Engineer: The target is a DUF2750 domain-containing protein from Bacteroidota: METNAFERFIKDVVANEKVWLLQATDGMFAMLESDDRRSYLAAWDRQEDAQAALSDEWEDYSVVEMDLKEWIHWLNEMQEDGAWIGISPDSEGKVLPFEASALLQLLIFEKKDQKTMGDL

The starting minibinder is: SKIYTYEYQLPDDVLPDEAVPILYDGEVFTVVGNTIEGNIVIVLVPESFGLEEGKEYLLIILVEGKQYDKEKGKYVEKPLKYEANLLKSDFTPN

This is the structural model for those sequences.
């Protein structure tokens, strides 16, 4: 299985302590609808990838940065609502979709793992 | 009402406190249920998850616990991660 994009997202978001989102002028964040008819909050580990995702559909959106601490807090709220996250959407709109709870647990684990590995 | 279970045996030198199993069906990563008995993580998948014959699943188990550190001569707190590729036939219906 080729899982490099999902693993990169988790590691980079934790290491850089930030995530990138697209936000409209009205304050709403960009969402994707996939074949299963669910809406996914779009999120990127790299600013350049978020910037490249701007399109006619999202032309009124801007790339915004969110601190990891704030995003984890938001994921906690989203998991209570059963929300879905689509990480690293590509130019064709393909995403790696997660329950918010699954993504949250992976991020919390990676934070602990990097702290353990970071003891020099 | 019906639950599918899978027993994941942790290494003998691990003392688990908590486990979070995540199951990937090729489309989405989903947290599924668990219980711990000794050093076995019992993964609990409800029938509503919809396990399919012939489909391959990736199981990721995130474990909080202790592992024996031979250099320190004691158990140390550490995050542990385990993976398995599973078919529906690897689960036991209950």
């Amino acid at each position: 299985m080729e899982t490099n994009a999902f693993e990169r997202f988790i590691k980079d978001v934790v290491a850089n302590e930030k995530v990138w989102l697209l936000q409209a002028t009205d304050g709403m964040f960009a969402m994707l609808e996939s074949d299963d008819r669910r809406s996914y909050l779009a999120a990127w580990d790299r600013q350049e990838d978020a910037q490249a995702a701007l399109s006619d559909e999202w032309e009124d959106y801007s790339v915004v940065e969110m601190d990891l601490k704030e995003w984890i807090h938001w994921l906690n709220e989203m998991q209570e609502d059963g929300a879905w996250i689509g990480i690293s959407p590509d130019s064709e709109g393909k995403v790696l979709p997660f329950e918010a709870s699954a993504l949250l647990q992976l991020l919390i684990f990676e934070k602990k793992d990097q702290k353990t590995m970071g003891d020099l | 009402s019906k639950i599918y279970t899978y027993e994941y045996q942790l290494p003998d030198d691990v003392l688990p406190d908590e486990a979070v199993p995540i199951l990937y069906d090729g489309e989405v990563f989903t947290v599924v249920g668990n219980t711990i008995e000794g050093n076995i993580v019992i993964v609990l998948v409800p029938e509503s998850f919809g396990l399919e014959e012939g489909k391959e699943y990736l199981l990721i188990i995130l474990v909080e616990g202790k592992q024996y550190d031979k250099e320190k001569g004691k158990y140390v707190e550490k995050p542990l991660k385990y993976e398995a590729n599973l078919l529906k036939s690897d689960f036991t219906p209950n």

Analyst: Every structure here is computed rather than measured, as is every verdict on whether binding rises, falls or holds.

Engineer: Tighter or looser binding after F29A with E64V?

Analyst: Much looser, in the prediction. Binder Phe29 lies against target Phe6 and Phe98, its backbone hydrogen-bonded to Pro97 and Glu99, while binder Glu64 forms a salt bridge with target Lys112. With both the ring and the charge gone, no reliable complex emerges, and the blame can't be divided.

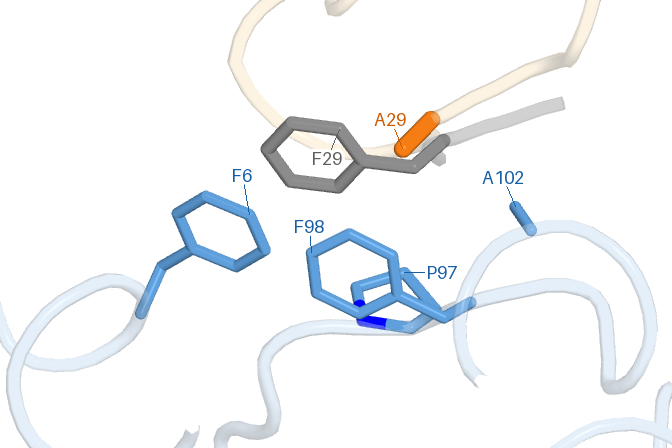
F29A near target Phe6, Pro97 and Phe98, with the old side chain gray, the new one orange and target residues blue. Only one of the repeated predictions is pictured each time, with dashes for its possible hydrogen bonds; the text follows the consensus of the predictions, so the two can differ.

Engineer: Is binding enhanced by E83F?

Analyst: No, it is predicted to be diminished. Binder Glu83 has no steady partner, and phenylalanine only grazes target Glu7. Meanwhile binder Val28, Val31 and Leu58 lose contacts with target Pro97, Glu99 and Met1, respectively. The starting design remains the running best.

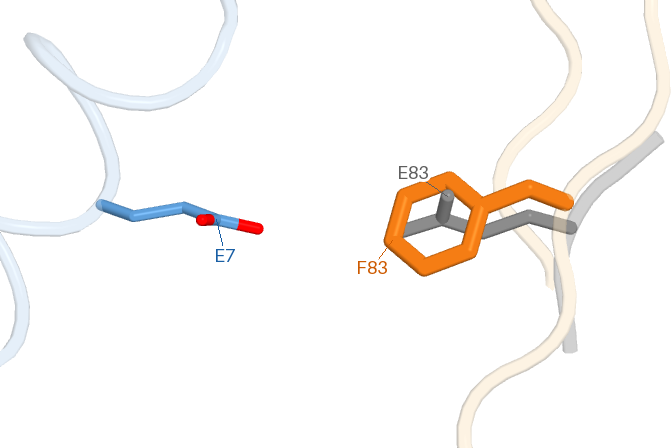
E83F with target Glu7.

Engineer: Does L62A with P79E weaken or strengthen the association?

Analyst: It weakens it greatly in the model, leaving no trustworthy placement. Binder Leu62 and Pro79 rest along a target helix, Leu62 on Gln105, Leu106 and Phe109, and Pro79 on Phe109 and Asp113. Lost hydrophobic cover or a new acid near Asp113 could each be responsible.

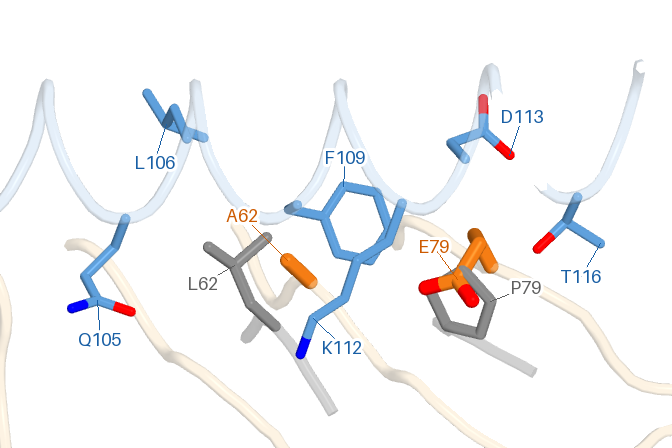
L62A and P79E along target Gln105, Leu106, Phe109 and Asp113.

Engineer: Tighter or looser after T30S?

Analyst: Predicted tighter, so this candidate becomes the running best. Binder Thr30, on the third strand, simply touches target Glu99. Serine keeps that contact and adds a hydrogen bond, although binder Val31 loses its backbone bond to the same glutamate. Shedding the methyl group may let the side chain fit more comfortably.

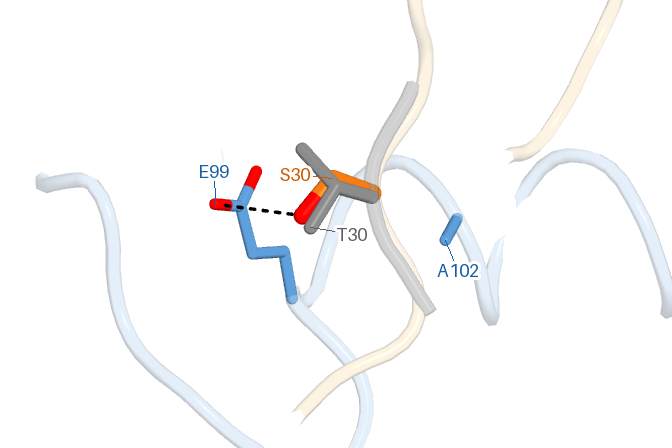
T30S beside target Glu99 and Ala102.

Engineer: Does F29I enhance binding?

Analyst: No, predicted binding is sharply diminished. Like phenylalanine, isoleucine touches target Phe6, Leu96 and Phe98 and keeps the backbone bonds. But binder Ser30 loses its hydrogen bond, and binder Ile22 and Val28 each lose a contact. A branched side chain probably fills this site less well than a flat ring.

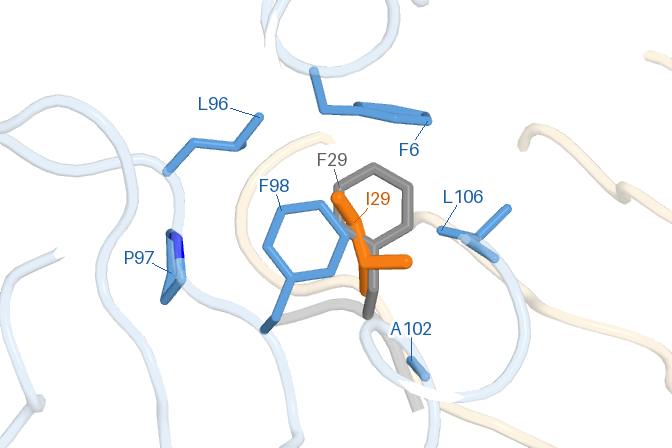
F29I among target Phe6, Leu96, Pro97 and Phe98.

Engineer: Does V28F weaken or strengthen the association?

Analyst: It is expected to weaken it considerably. Binder Val28 sits in a loop against target Trp84, Phe98 and Glu99. Phenylalanine keeps Trp84 and reaches Pro97 but leaves the other two, and binder Ser30's hydrogen bond disappears. The ring seems too bulky here.

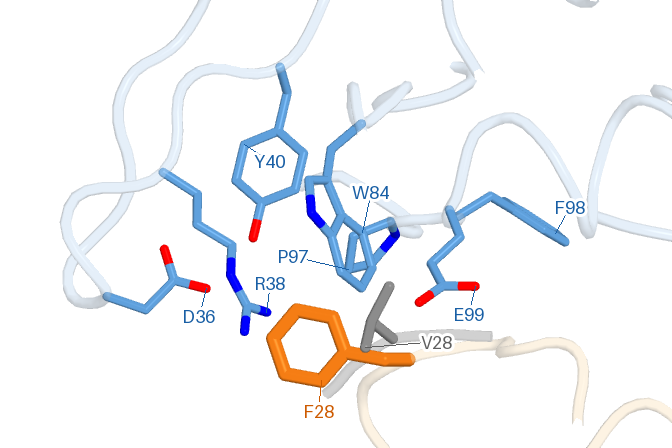
V28F near target Trp84, Pro97, Phe98 and Glu99.

Engineer: Tighter or looser with P79F?

Analyst: Tighter by prediction, and it joins T30S in the running best. Binder Pro79, on the seventh strand, reaches target Phe109 and Asp113; phenylalanine adds Lys112 and Thr116. Wider coverage of that helix apparently outweighs contacts lost by binder Ile22, Leu62 and Glu64, and binder Lys81's approach to the like-charged target Lys11.

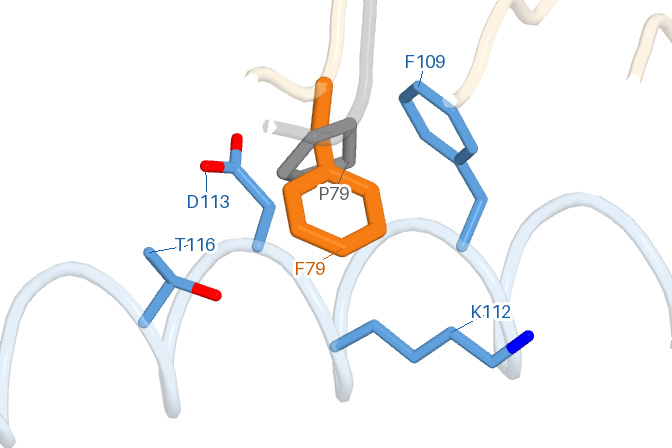
P79F with target Phe109, Lys112, Asp113 and Thr116.

Engineer: Is binding enhanced by V20A with S30L?

Analyst: No, the model has it greatly diminished. Binder Val20 leans on target Gln105, which alanine scarcely reaches. Leucine at binder position 30 touches target Trp84 and Glu99 but forfeits serine's hydrogen bond, and binder Val31's restored backbone bond doesn't compensate. Either mutation could be the costly one.

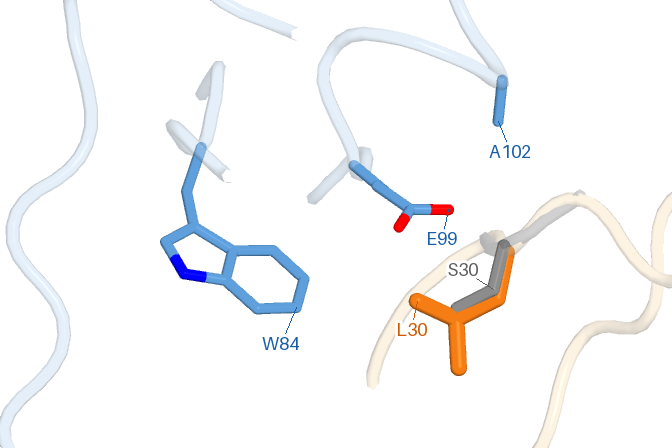
S30L near target Trp84, Glu99 and Ala102.

Engineer: Does S30A with L58A weaken or strengthen the association?

Analyst: Neither, as computed, so the running best stands. Binder Ala30 still touches target Glu99, without the hydrogen bond, and binder Ala58 gives up leucine's contact with target Met1. Neither interaction looks essential, which suggests that small size matters more than the hydroxyl at position 30.

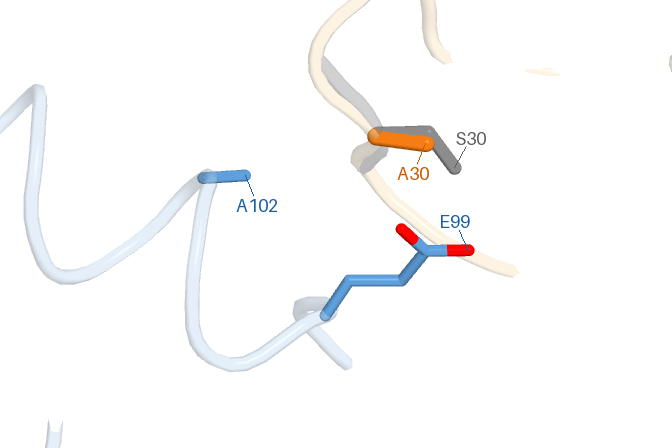
S30A beside target Glu99 and Ala102.

Engineer: Tighter or looser after L62M with E83Q?

Analyst: Neither, really, in the prediction, and they aren't kept. Binder Met62 retains leucine's contacts with target Leu106 and Phe109 and adds Gln105. Binder Glu83 now sits near the like-charged target Glu7; glutamine removes that repulsion and hydrogen-bonds to target Thr3. These apparent gains bring no net benefit, and binder Phe79 slips off target Thr116.

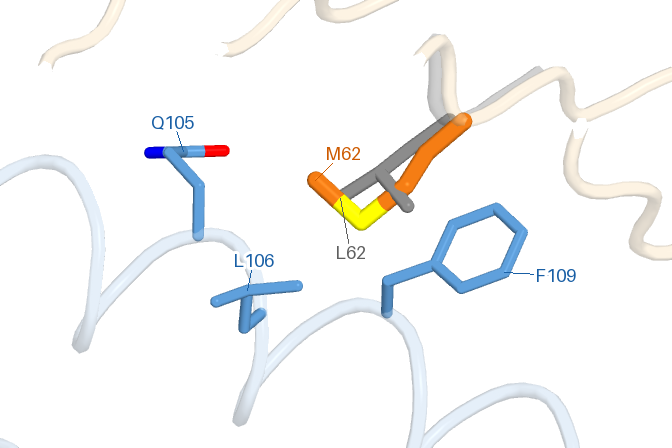
L62M with target Gln105, Leu106 and Phe109.

Engineer: Is binding enhanced by L58F with E83F?

Analyst: Yes, it is predicted to be enhanced, and both enter the running best. Binder Phe58 extends leucine's contact with target Met1 to Thr3. Binder Phe83 also meets Thr3, replacing the acid near target Glu7, which now forms a salt bridge with binder Lys81. E83F alone fared worse in the starting design, so its effect may depend on its surroundings, or L58F may supply the gain.

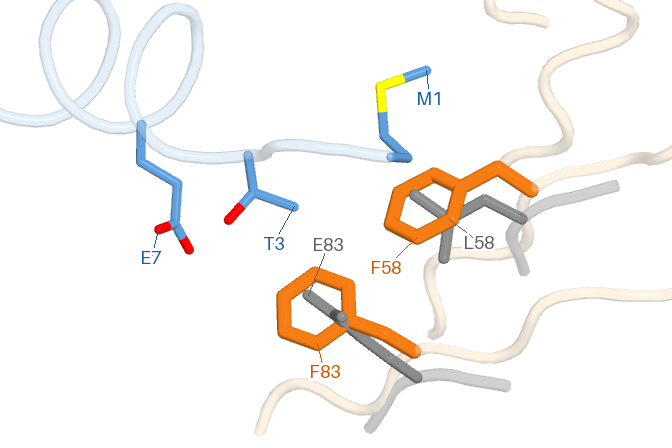
L58F and E83F near target Met1, Thr3 and Glu7.

Engineer: Does N85D weaken or strengthen the association?

Analyst: It does neither in the model and isn't carried forward. Binder Asn85 just brushes target Met1. Aspartate hydrogen-bonds to that residue's backbone, while binder Leu62 loses target Gln105. A bond at a probably exposed chain end may gain little over bonding to water.

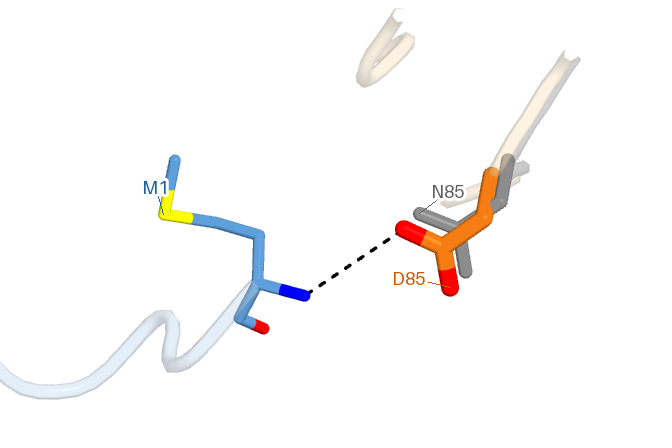
N85D beside target Met1.

Engineer: Tighter or looser with F79L?

Analyst: Predicted to be about the same, so phenylalanine stays. Binder Leu79 keeps target Phe109, Lys112 and Asp113, losing only Thr116. This position seems to need hydrophobic bulk more than an aromatic ring.

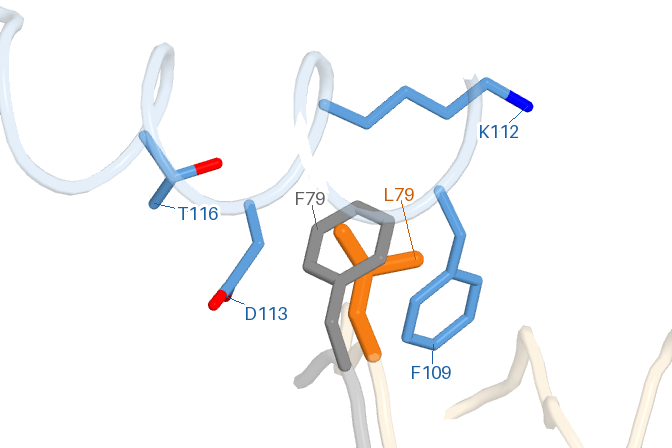
F79L with target Phe109, Lys112, Asp113 and Thr116.

Engineer: Does F29V enhance binding?

Analyst: No, computed binding falls steeply. Binder Val29 keeps the backbone bonds and touches target Leu96 and Phe98, but no longer reaches Phe6. Binder Lys81's salt bridge also goes. As with isoleucine, backbone pairing appears insufficient without the ring.

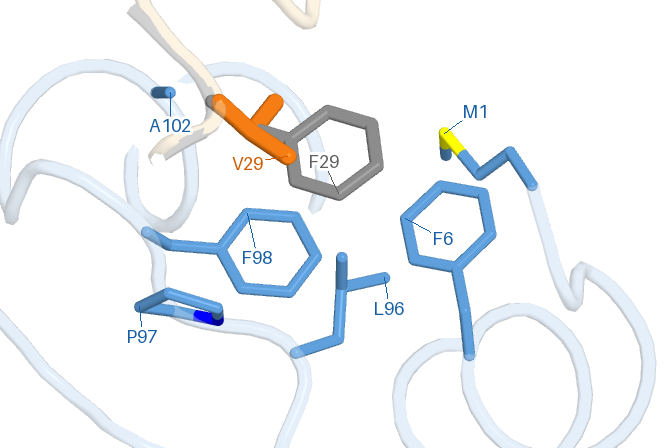
F29V among target Phe6, Leu96, Pro97 and Phe98.

Engineer: Does F29Y with L62G weaken or strengthen the association?

Analyst: It is predicted to weaken it severely, with no dependable bound arrangement. Tyrosine adds a hydroxyl where binder Phe29 meets the target's hydrophobic cluster, while glycine removes binder Leu62's cover of target Gln105, Leu106 and Phe109. Tyrosine can't be judged separately from that loss.

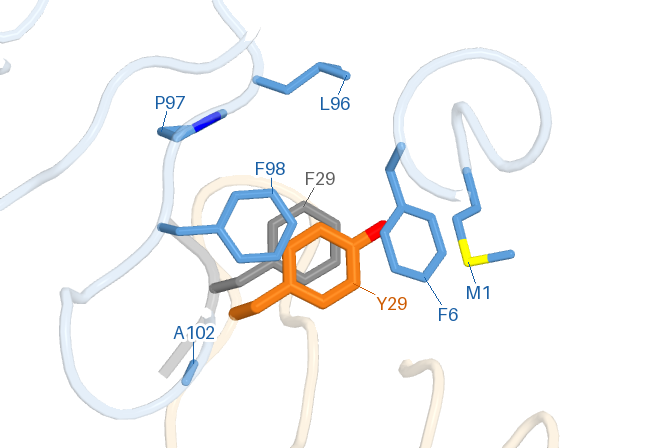
F29Y near target Phe6, Leu96 and Phe98.

Engineer: Tighter or looser after F29H?

Analyst: Looser in the model, though less drastically than with isoleucine or valine. Binder His29 keeps the backbone pairing, touches target Phe98 and adds a hydrogen bond to Pro97's backbone, but loses Phe6 and Leu96. Binder Tyr24 and Phe58 also leave target Met1. A flat, polar ring seems only a partial substitute.

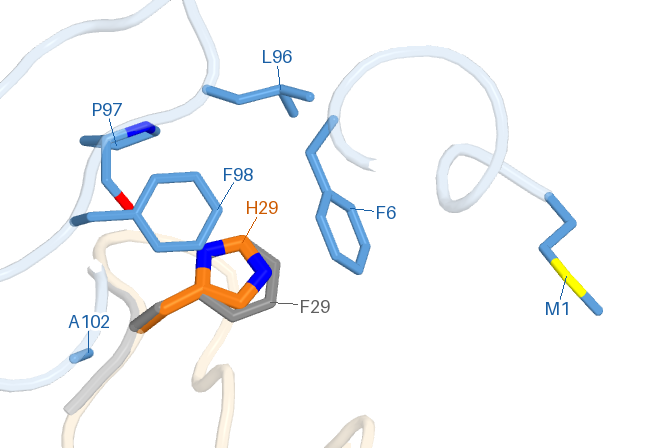
F29H among target Phe6, Leu96, Pro97 and Phe98.

Engineer: Which design is best overall?

Analyst: The one carrying T30S, L58F, P79F and E83F, predicted to bind far better than the start, with a confidently modelled interface: SKIYTYEYQLPDDVLPDEAVPILYDGEVFSVVGNTIEGNIVIVLVPESFGLEEGKEYFLIILVEGKQYDKEKGKYVEKFLKYFANLLKSDFTPN

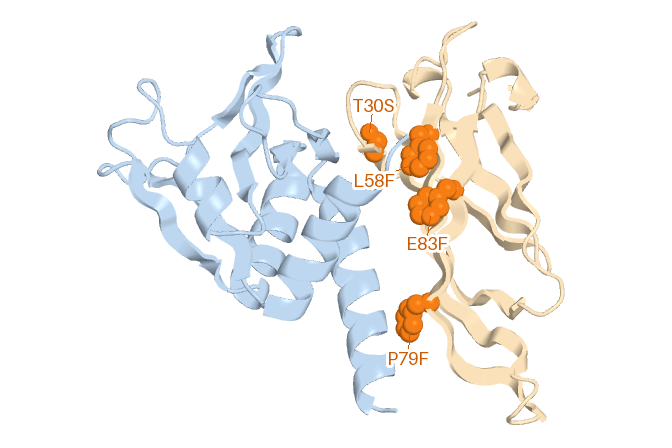
The whole final complex, with the target pale blue, the binder pale orange and side chains that differ from the start as orange spheres.

Engineer: What does this target want from a binder?

Analyst: The predictions favor phenylalanine at binder position 29, set against target Phe6, Leu96 and Phe98, with its backbone paired to Pro97 and Glu99. Beside it they prefer compact residues: valine at 28 and serine, or possibly alanine, at 30.

Along the target helix bearing Phe109, they favor phenylalanine or leucine at binder position 79 and leucine, or perhaps methionine, at 62, with binder Val20, Ile22 and Glu64 in support. Near the target's N-terminus, phenylalanines at binder positions 58 and 83 help as a pair.

They argue against branched or polar replacements at 29 and a large ring at 28. Shrinking 20 or 62, enlarging 30, removing the charge at 64 and placing an acid at 79 also look risky, though each appears only alongside another mutation. An extra hydrogen bond alone doesn't reliably improve predicted binding.